# Design review: a minibinder against an oxidoreductase

The binder covered a largely helical surface of its target, an oxidoreductase, where aromatic side chains lay among positively charged arginines and a loop ran along one edge. All structures and outcomes here were computed rather than measured, so every effect on binding is a prediction.

Target sequence: MSQPNSAHTPQLVTRDGDIIPDGWTLLADDDTTGADGPFILGFERALRELDSRNGHYGVRVLPADDIRLLEPFLEKITLIEVAFPGYRDGRGYSTARILREDLGFTGIVRAVGDVLRDQLFYMLRCGFDEFLVKDKDPSQAITSAAKRFQTVYQGAADTNRPAWALRHTQA

Starting binder, 69 residues: SEEEMERRLYEFEDRQFDLVIENPFLMEQFFPIMGGLREEFESGNLSDEEMEERMEEVDRELRELIRQQ

Predicted structure:
């Protein structure tokens, strides 16, 4: 209760509306990988180092990164953080769709950066699982977006949704 | 009705999103364009027929952008 820094940290929320701790450490390019993990590597560092590394890592990708270059390493990756440097930058949506549909990535896909409540509906559609969002009510933001998804697709469109979008779908 | 038009607008937005998601640079155009269309709907200033015309105009705009890629 006396941790004011946690009150200022963006809150991580799942697609089900749960606020969870992050638990991951992003490494700068010159940082060593000590005993304290799990670690998130930058994209270029992941390409250089994952082949020779044991264990499982996170990777943070930026809009210009070609996500297909990670394909040989996906079995060593349990989290991909997709950065959104501005709300108008749409490349992160395509990154998630490629990960899910073309590459079959089953780990966590997380949206970070300029993540606004109006984007959450589209992020859910692209296969994002977690959202690092600074909103006064992050759980309501994501459950509102999920409810919009249910409202739109209760009509005749259910058969065209990807399996990961059929959250039911999970209840 | 207004409720029916809102549902049709959401369905339209979803179809346009599916159309442009394969081209990351087109996504930069998507949100301002759809945001403008939604703002016009929320203004209450357009009839259902005018909203249909606007959606058709947006569809043509997005398809032309796709063709130019």
């Amino acid at each position: 209760m006396s941790q004011p820094n946690s009150a200022h940290t963006p809150q991580l929320v799942t697609r089900d509306g749960d606020i969870i701790p992050d638990g991951w450490t992003l490494l700068a390019d010159d940082d060593t990988t000590g005993a304290d993990g799990p670690f998130i590597l930058g994209f270029e560092r992941a390409l250089r180092e994952l082949d020779s590394r044991n264990g499982h890592y996170g990777v943070r990708v930026l809009p210009a990164d070609d996500i297909r270059l990670l394909e040989p390493f996906l079995e060593k990756i349990t989290l991909i953080e997709v950065a959104f440097p501005g709300y108008r930058d749409g490349r992160g949506y395509s990154t998630a769709r490629i990960l899910r549909e073309d590459l079959g990535f089953t780990g966590i896909v997380r949206a970070v950066g300029d993540v606004l409540r109006d984007q959450l509906f589209y992020m859910l559609r692209c296969g994002f699982d977690e959202f690092l969002v600074k909103d006064k009510d992050p759980s309501q933001a994501i459950t509102s977006a999920a409810k919009r998804f249910q409202t739109v697709y209760q009509g005749a469109a259910d058969t065209n949704r990807p399996a990961w979008a059929l959250r039911h779908t999970q209840a | 009705s207004e409720e029916e038009m809102e549902r049709r607008l959401y369905e339209f937005e979803d179809r346009q999103f599916d159309l442009v998601i394969e081209n990351p640079f087109l996504m930069e155009q998507f949100f301002p364009i759809m945001g403008g269309l939604r703002e016009e709907f929320e203004s209450g200033n357009l009839s259902d027929e005018e909203m249909e015309e606007r959606m058709e105009e947006v569809d043509r705009e997005l398809r032309e952008l796709i063709r130019q890629q």

The binder met this surface with its first two helices and the loop between them. Its first helix lay along the target's Y93, Y122, R125 and R148, while its second reached the target's Y87, R88, Y93 and Y122. Each variant was a single edit to the best design so far.

## 1. F17Y

With F17Y, binding to the target was likely to be poorer, and the edit was dropped. F17, on the binder's first helix, had rested against the target's Y93, Y122 and C126. Tyrosine adds only a hydroxyl, which may have lacked room or a hydrogen-bond partner there, but the variant could not be placed reliably enough to tell.

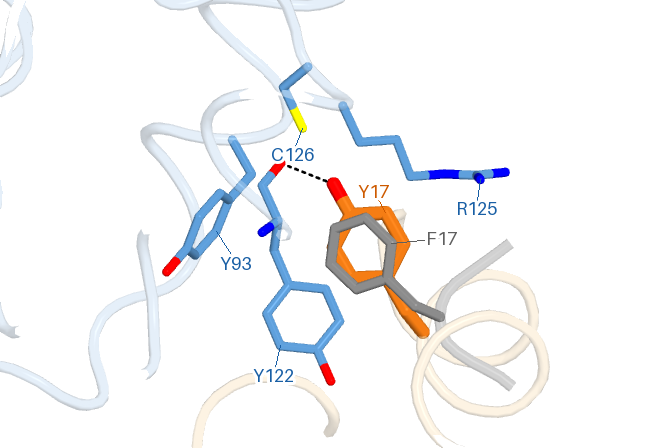
Binder edit F17Y near the target's Y93, Y122, R125 and C126, with the old side chain gray, the new one orange and target residues blue, as in all the close-ups. Dashes in these pictures mark polar contacts in a single prediction; a bond that most other predictions lack is treated as absent in the text.

## 2. D14K

Against the starting design, D14K likely lost on binding and was set aside. D14, also on the first helix, had made a salt bridge and a backbone hydrogen bond with the target's R125, and a hydrogen bond with its Y153. The lysine variant gave no dependable model of the complex. A positive charge beside R125 was a plausible cause.

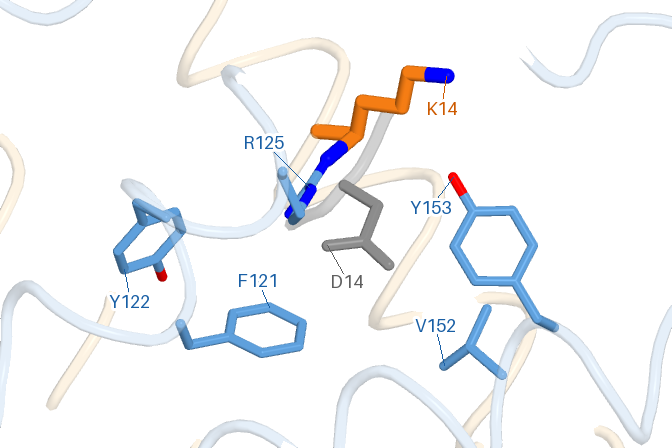
Binder edit D14K with the target's F121, Y122, R125, V152 and Y153.

## 3. E28L

E28L was a probable wash for binding and was not kept. On the binder's second helix, E28 had only grazed the target's R88 and G90, whereas leucine leaned against D89 and R91. These charged neighbors presumably offered a nonpolar side chain little reward.

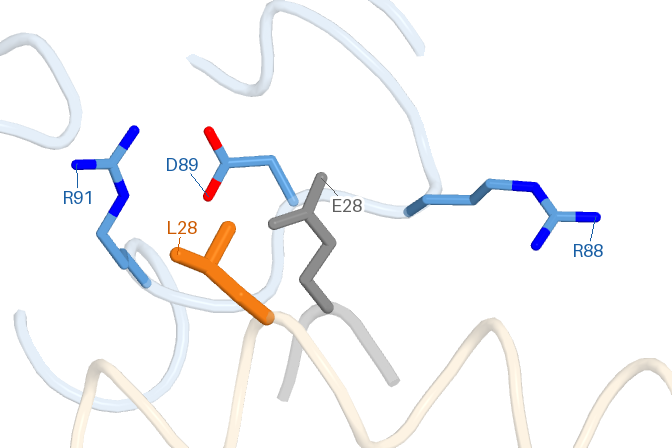
Binder edit E28L beside the target's R88, D89 and R91.

## 4. D14L

D14L was predicted to make the binder a far tighter partner, and this became the best design so far. Leucine gave up the aspartate's salt bridge and hydrogen bonds and settled among the target's F121, Y122, R125, F149 and V152. The binder shifted, bringing its R7 against the target's T151 and its E11 against V152, while its E13 lost a salt bridge to R148.

Although an arginine stood next to it, position 14 faced a mostly hydrophobic pocket. Filling that pocket with a nonpolar side chain appeared to be worth more than the lost polar bonds.

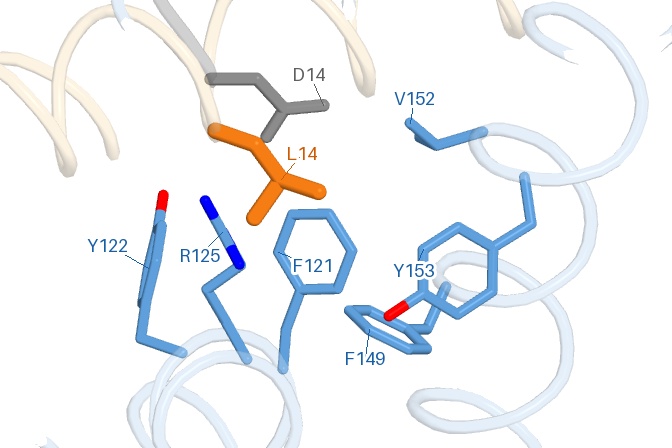
Binder edit D14L with the target's F121, Y122, R125, F149, V152 and Y153.

## 5. L14I

With L14I, binding was likely to be weaker, so leucine stayed. Isoleucine still touched the target's F121 and R125 but no longer reached Y122, F149 or V152. The binder's R7 and E11 also lost their contacts, though its Y10 gained a hydrogen bond to the target's R148. Isoleucine is the same size as leucine but branches closer to the backbone, which probably kept it from filling the pocket.

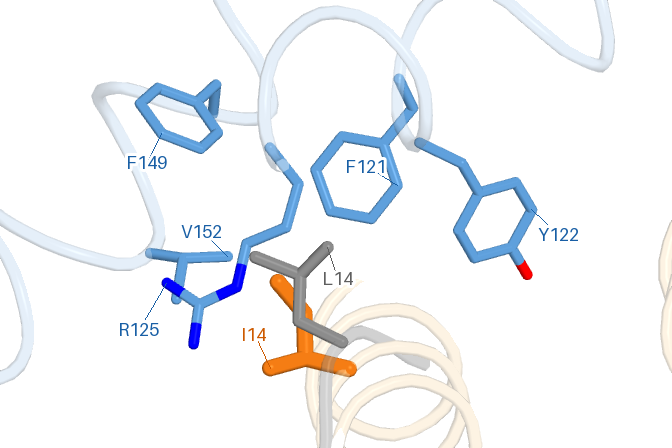
Binder edit L14I with the target's F121, Y122, R125, F149 and V152.

## 6. I21W

Compared with the best design so far, I21W likely lost on binding and was discarded. I21, in the loop after the binder's first helix, had lain against the target's Y93 and R97 and made a backbone hydrogen bond with S94. Tryptophan touched all of these, but the hydrogen bond disappeared and the binder moved. Its double ring may have been too bulky to fit without disturbing the interface.

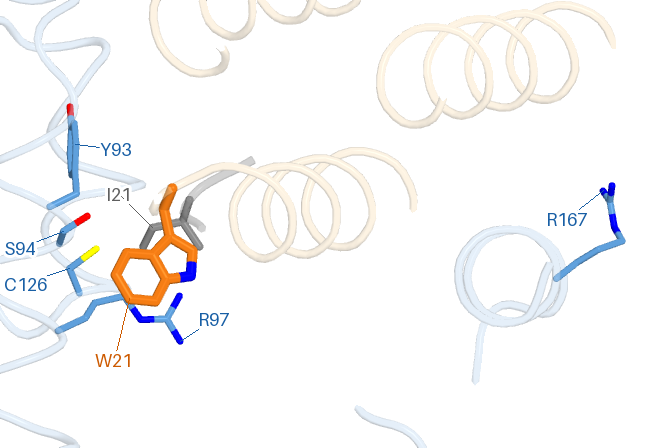
Binder edit I21W near the target's Y93, S94, R97 and C126.

## 7. L19E

The predicted effect of L19E was negligible, and it was not carried forward. Neither leucine nor glutamate at this first-helix position made lasting contact with the target. An added negative charge apparently did little for an arginine-rich surface when it had no partner to pair with.

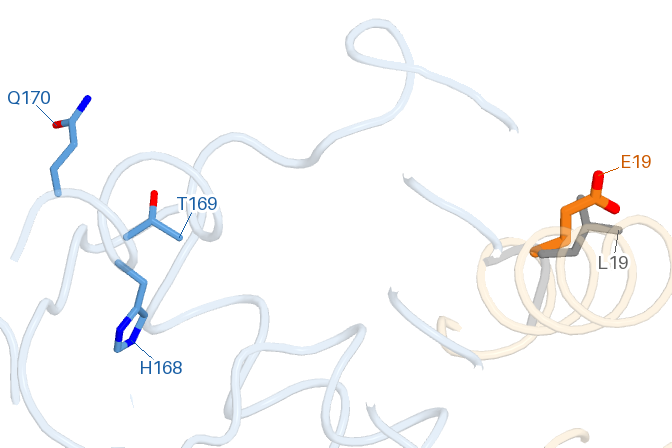
Binder edit L19E, shown with the target's H168, T169 and Q170.

## 8. R63M

R63M was expected to leave the binder about as tight a partner as before, and it was not adopted. Position 63, on the third helix, had no consistent contact with the target as either arginine or methionine. The binder's L14 lost touch with the target's Y122 in this model, without an evident cost.

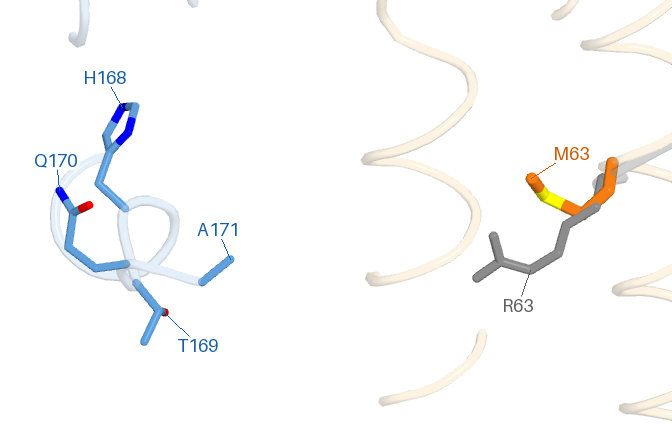
Binder edit R63M, shown with the target's H168, T169, Q170 and A171.

## 9. L14F

With L14F, binding was likely to be comparable, so leucine was retained. Phenylalanine reached the same target residues: F121, Y122, R125, F149 and V152. Nearby, the binder's R7 gained contact with V152, its Y10 met F121 and its E13 hydrogen-bonded to Y122, while its F17 and P32 lost touch with R125 and R88, respectively. The pocket seemed to accept an aromatic ring as readily as leucine, with no net gain from the extra size.

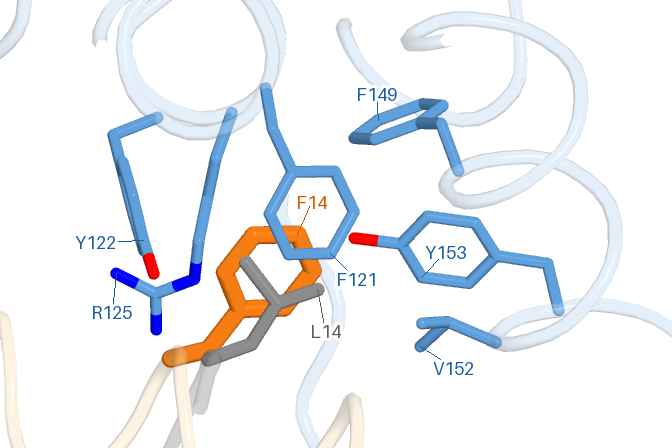
Binder edit L14F with the target's F121, Y122, R125, F149, V152 and Y153.

## 10. F17A

Against the best design so far, F17A likely lost on binding by a wide margin and was dropped. The binder's F17 had been nestled among the target's Y93, Y122, R125 and C126, and with alanine no trustworthy binding arrangement emerged. Cutting the ring back to a methyl group presumably left a gap in the middle of the interface.

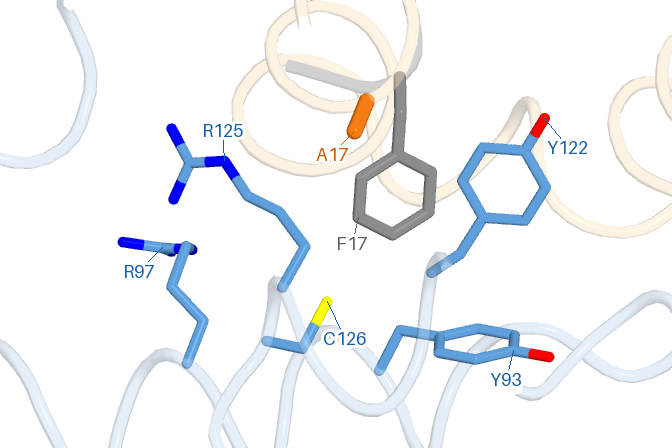
Binder edit F17A with the target's Y93, R97, Y122, R125 and C126.

## 11. F17Q

F17Q was a probable impairment, and a large one, so phenylalanine stayed. Glutamine is longer than alanine, but it offers a polar amide where a flat, nonpolar ring had met the target's Y93, Y122, R125 and C126. The binder's placement was again uncertain, and the result suggested that restoring some bulk was not enough.

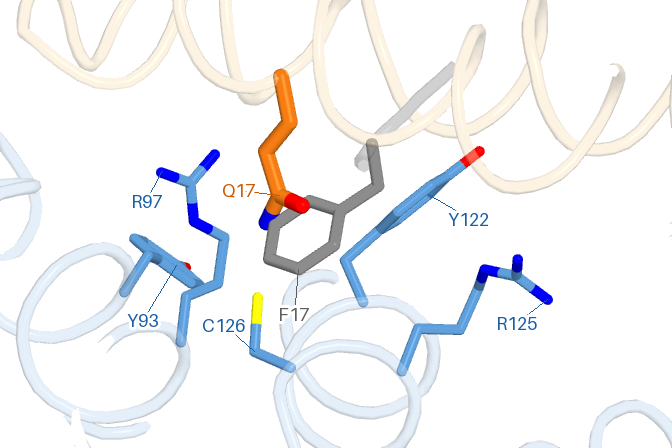
Binder edit F17Q with the target's Y93, R97, Y122, R125 and C126.

## 12. D18K

D18K was predicted to make the binder a much looser partner and was not kept. From the first helix, D18 had formed salt bridges with the target's R97 and R125. The lysine variant had no well-defined place on the target. Reversing the charge probably turned attraction to these arginines into repulsion, although this edit could not separate the cost of losing the acid from that of adding a base.

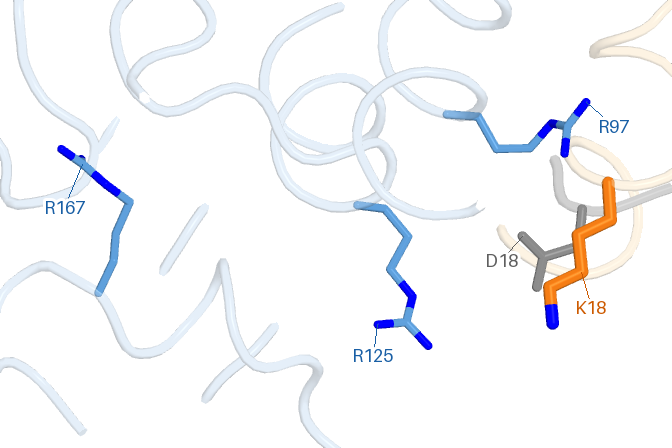
Binder edit D18K with the target's R97, R125 and R167.

## 13. R63V

With R63V, binding was likely to be much the same, and the edit was left behind. Like arginine and methionine, valine at this third-helix position stayed out of regular contact with the target. The binder's Y10 picked up the target's V152 and its L14 lost Y122, with no apparent net effect.

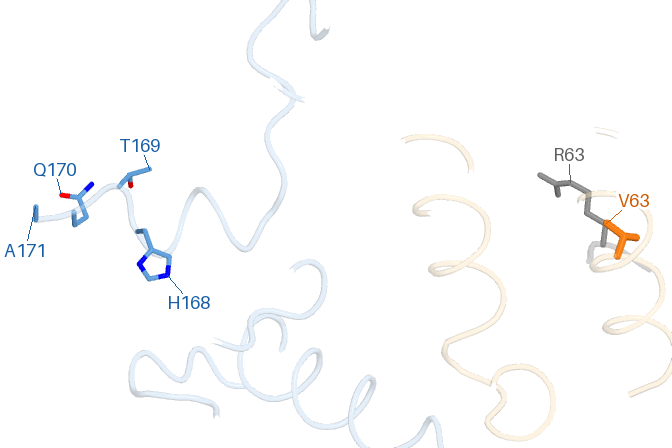
Binder edit R63V, shown with the target's H168, T169, Q170 and A171.

## 14. E11A

Against the best design so far, E11A likely won on binding, and it was carried forward with D14L. On the first helix, E11 had pressed against the target's V152, which alanine only brushed. The new contacts appeared elsewhere: the binder's Y10 met the target's F121 and hydrogen-bonded to R148, and its F31 reached R88. Removing a long, charged side chain from beside a hydrophobic residue may have let the binder seat more comfortably.

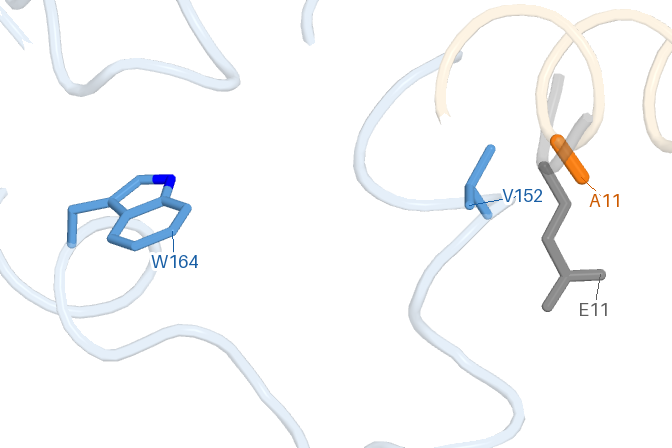
Binder edit E11A with the target's V152 and W164.

## 15. L14I

L14I, now in the E11A/D14L design, was a probable impairment and was dropped. Leucine had been touching the target's F121, Y122, R125, F149, V152 and Y153, of which isoleucine kept only F121 and R125. The binder's Y10 found T151, but the Y10 and F31 contacts that had come with E11A vanished. Seeing the loss in both backgrounds strengthened the inference that shape mattered here along with hydrophobicity.

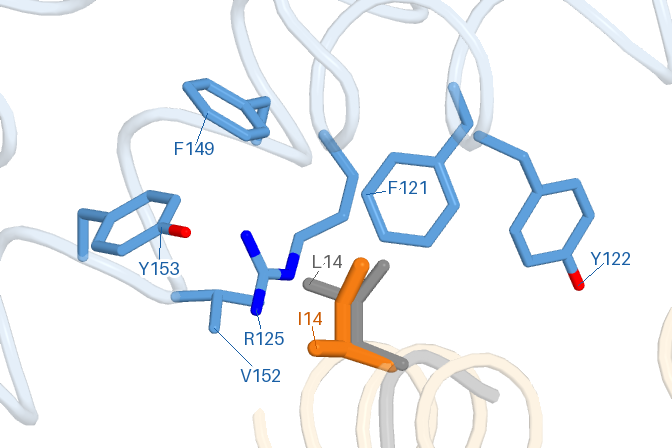
Binder edit L14I with the target's F121, Y122, R125, F149, V152 and Y153.

## 16. L14R

L14R was expected to make the binder a far looser partner, so leucine remained. Of the target's pocket residues, arginine touched only F121. The binder shifted, and its R7, Y10 and F17 came away from T151, F121 and Y93, respectively. New contacts from its I21, P24 and E28 to the target's R125, S94 and R91 did not compensate. As with lysine, a positive charge seemed ill suited to a nonpolar pocket bordered by R125.

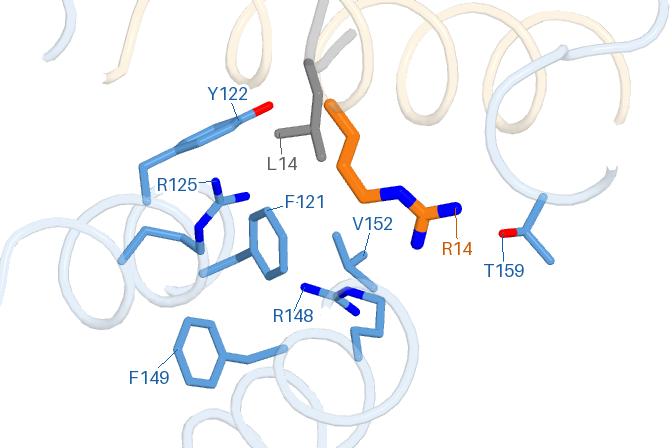
Binder edit L14R with the target's F121, Y122, R125, R148, F149 and V152.

## 17. L14D

With L14D, which restored the starting residue, binding was likely to be far poorer, and the edit was discarded. Aspartate recovered its salt bridge with the target's R125 but reached none of the surrounding hydrophobic residues. The binder also lost the contacts of R7 with T151 and P32 with R88, and the hydrogen bond from Y10 to R148. Even a well-matched charge appeared to be a poor substitute for filling the pocket.

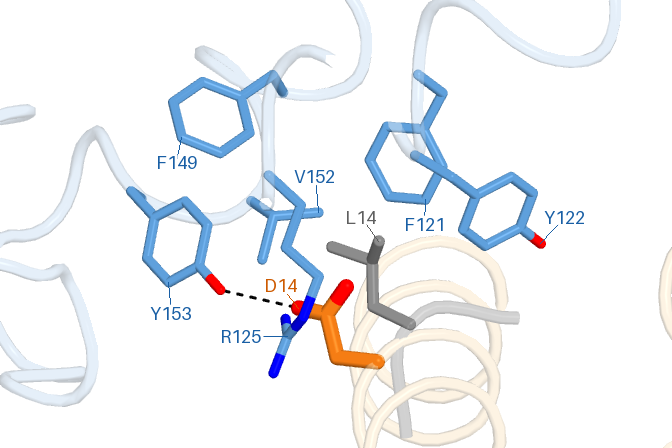
Binder edit L14D with the target's F121, Y122, R125, F149, V152 and Y153.

## 18. F17E

Set against the best design so far, F17E likely lost heavily on binding and was not adopted. The binder's F17 had touched the target's Y93, Y122, R125 and C126. Glutamate could in principle pair with R125, but no credible model of the complex resulted. Together with the tyrosine, alanine and glutamine variants, this suggested that the site preferred a large, wholly nonpolar side chain.

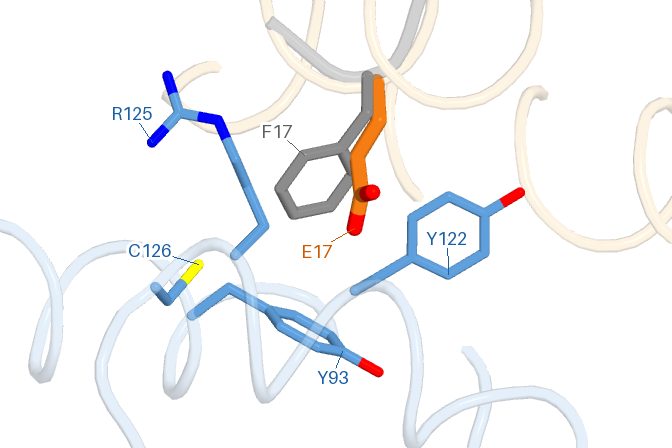
Binder edit F17E, laid onto the earlier design's pose, with the target's Y93, Y122, R125 and C126.

## 19. I21Y

I21Y was a probable improvement in binding and was kept. In the binder's loop, isoleucine had touched the target's Y93 and R97, whereas tyrosine lay against Y93 and S94. Elsewhere, the binder's Y10, E13 and M27 gained contact with the target's T151, F121 and R88, respectively. Its E13 stopped leaning on Y122, its L14 left F149, and its Y10 lost the hydrogen bond to R148.

A single ring may have suited this partly polar surface better than tryptophan's larger one. However, tryptophan had been tried before E11A was in place, and the mixed gains and losses did not point to a clear cause.

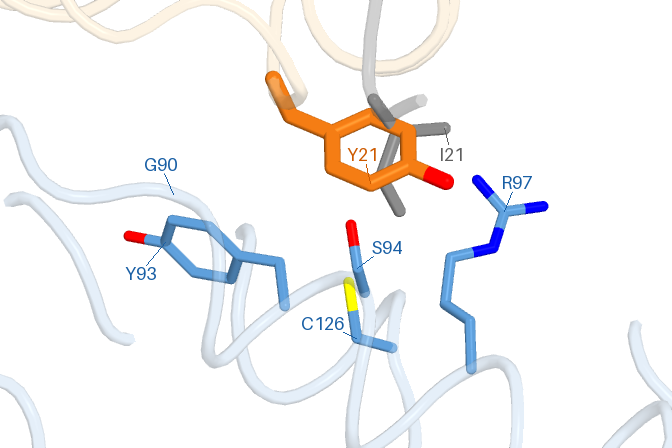
Binder edit I21Y with the target's G90, Y93, S94, R97 and C126.

## What the predictions favored on this target

The best design overall was E11A/D14L/I21Y. It was predicted to bind far better than the starting design, and its interface was modeled with confidence.

Final binder: SEEEMERRLYAFELRQFDLVYENPFLMEQFFPIMGGLREEFESGNLSDEEMEERMEEVDRELRELIRQQ

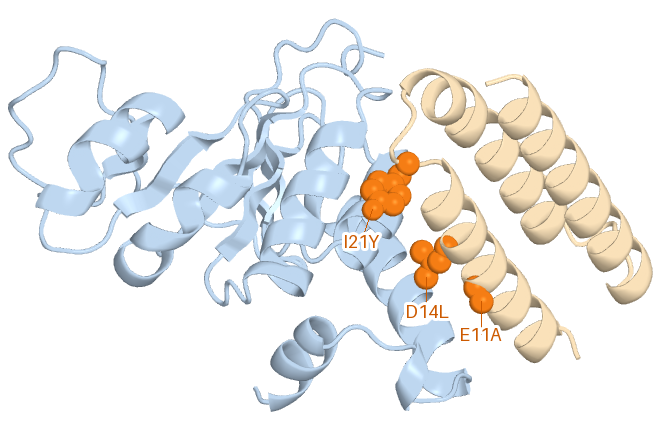
The whole final complex, with the target pale blue, the binder pale orange and the side chains that differ from the start as orange spheres.

The predictions favored an interface built on binder positions 14, 17 and 18. Position 14 needed a hydrophobic side chain able to reach into the pocket formed by the target's F121, Y122, R125 and V152, and leucine or phenylalanine served about equally. Position 17 was best as phenylalanine, against the target's Y93, Y122 and C126. At position 18, aspartate was favored over lysine and paired with the target's R97 and R125.

Around this core, the predictions preferred alanine to glutamate at binder position 11, beside the target's V152, and tyrosine at position 21, against Y93 and S94. The binder's R7, Y10, E13, M27, F30 and F31 also contributed contacts but were never varied, nor was its R38, which remained close to the like charge of the target's R148. The edits tried at binder positions 19, 28 and 63 made little difference.

The choices to avoid, by these predictions, were isoleucine or a charged residue at binder position 14, a small or polar residue at 17 (even tyrosine), a positive charge at 18 and tryptophan at 21. On this arginine-rich surface, an acid was favored where it lay between arginines, and well-fitting nonpolar side chains were favored in the hydrophobic sites beside them.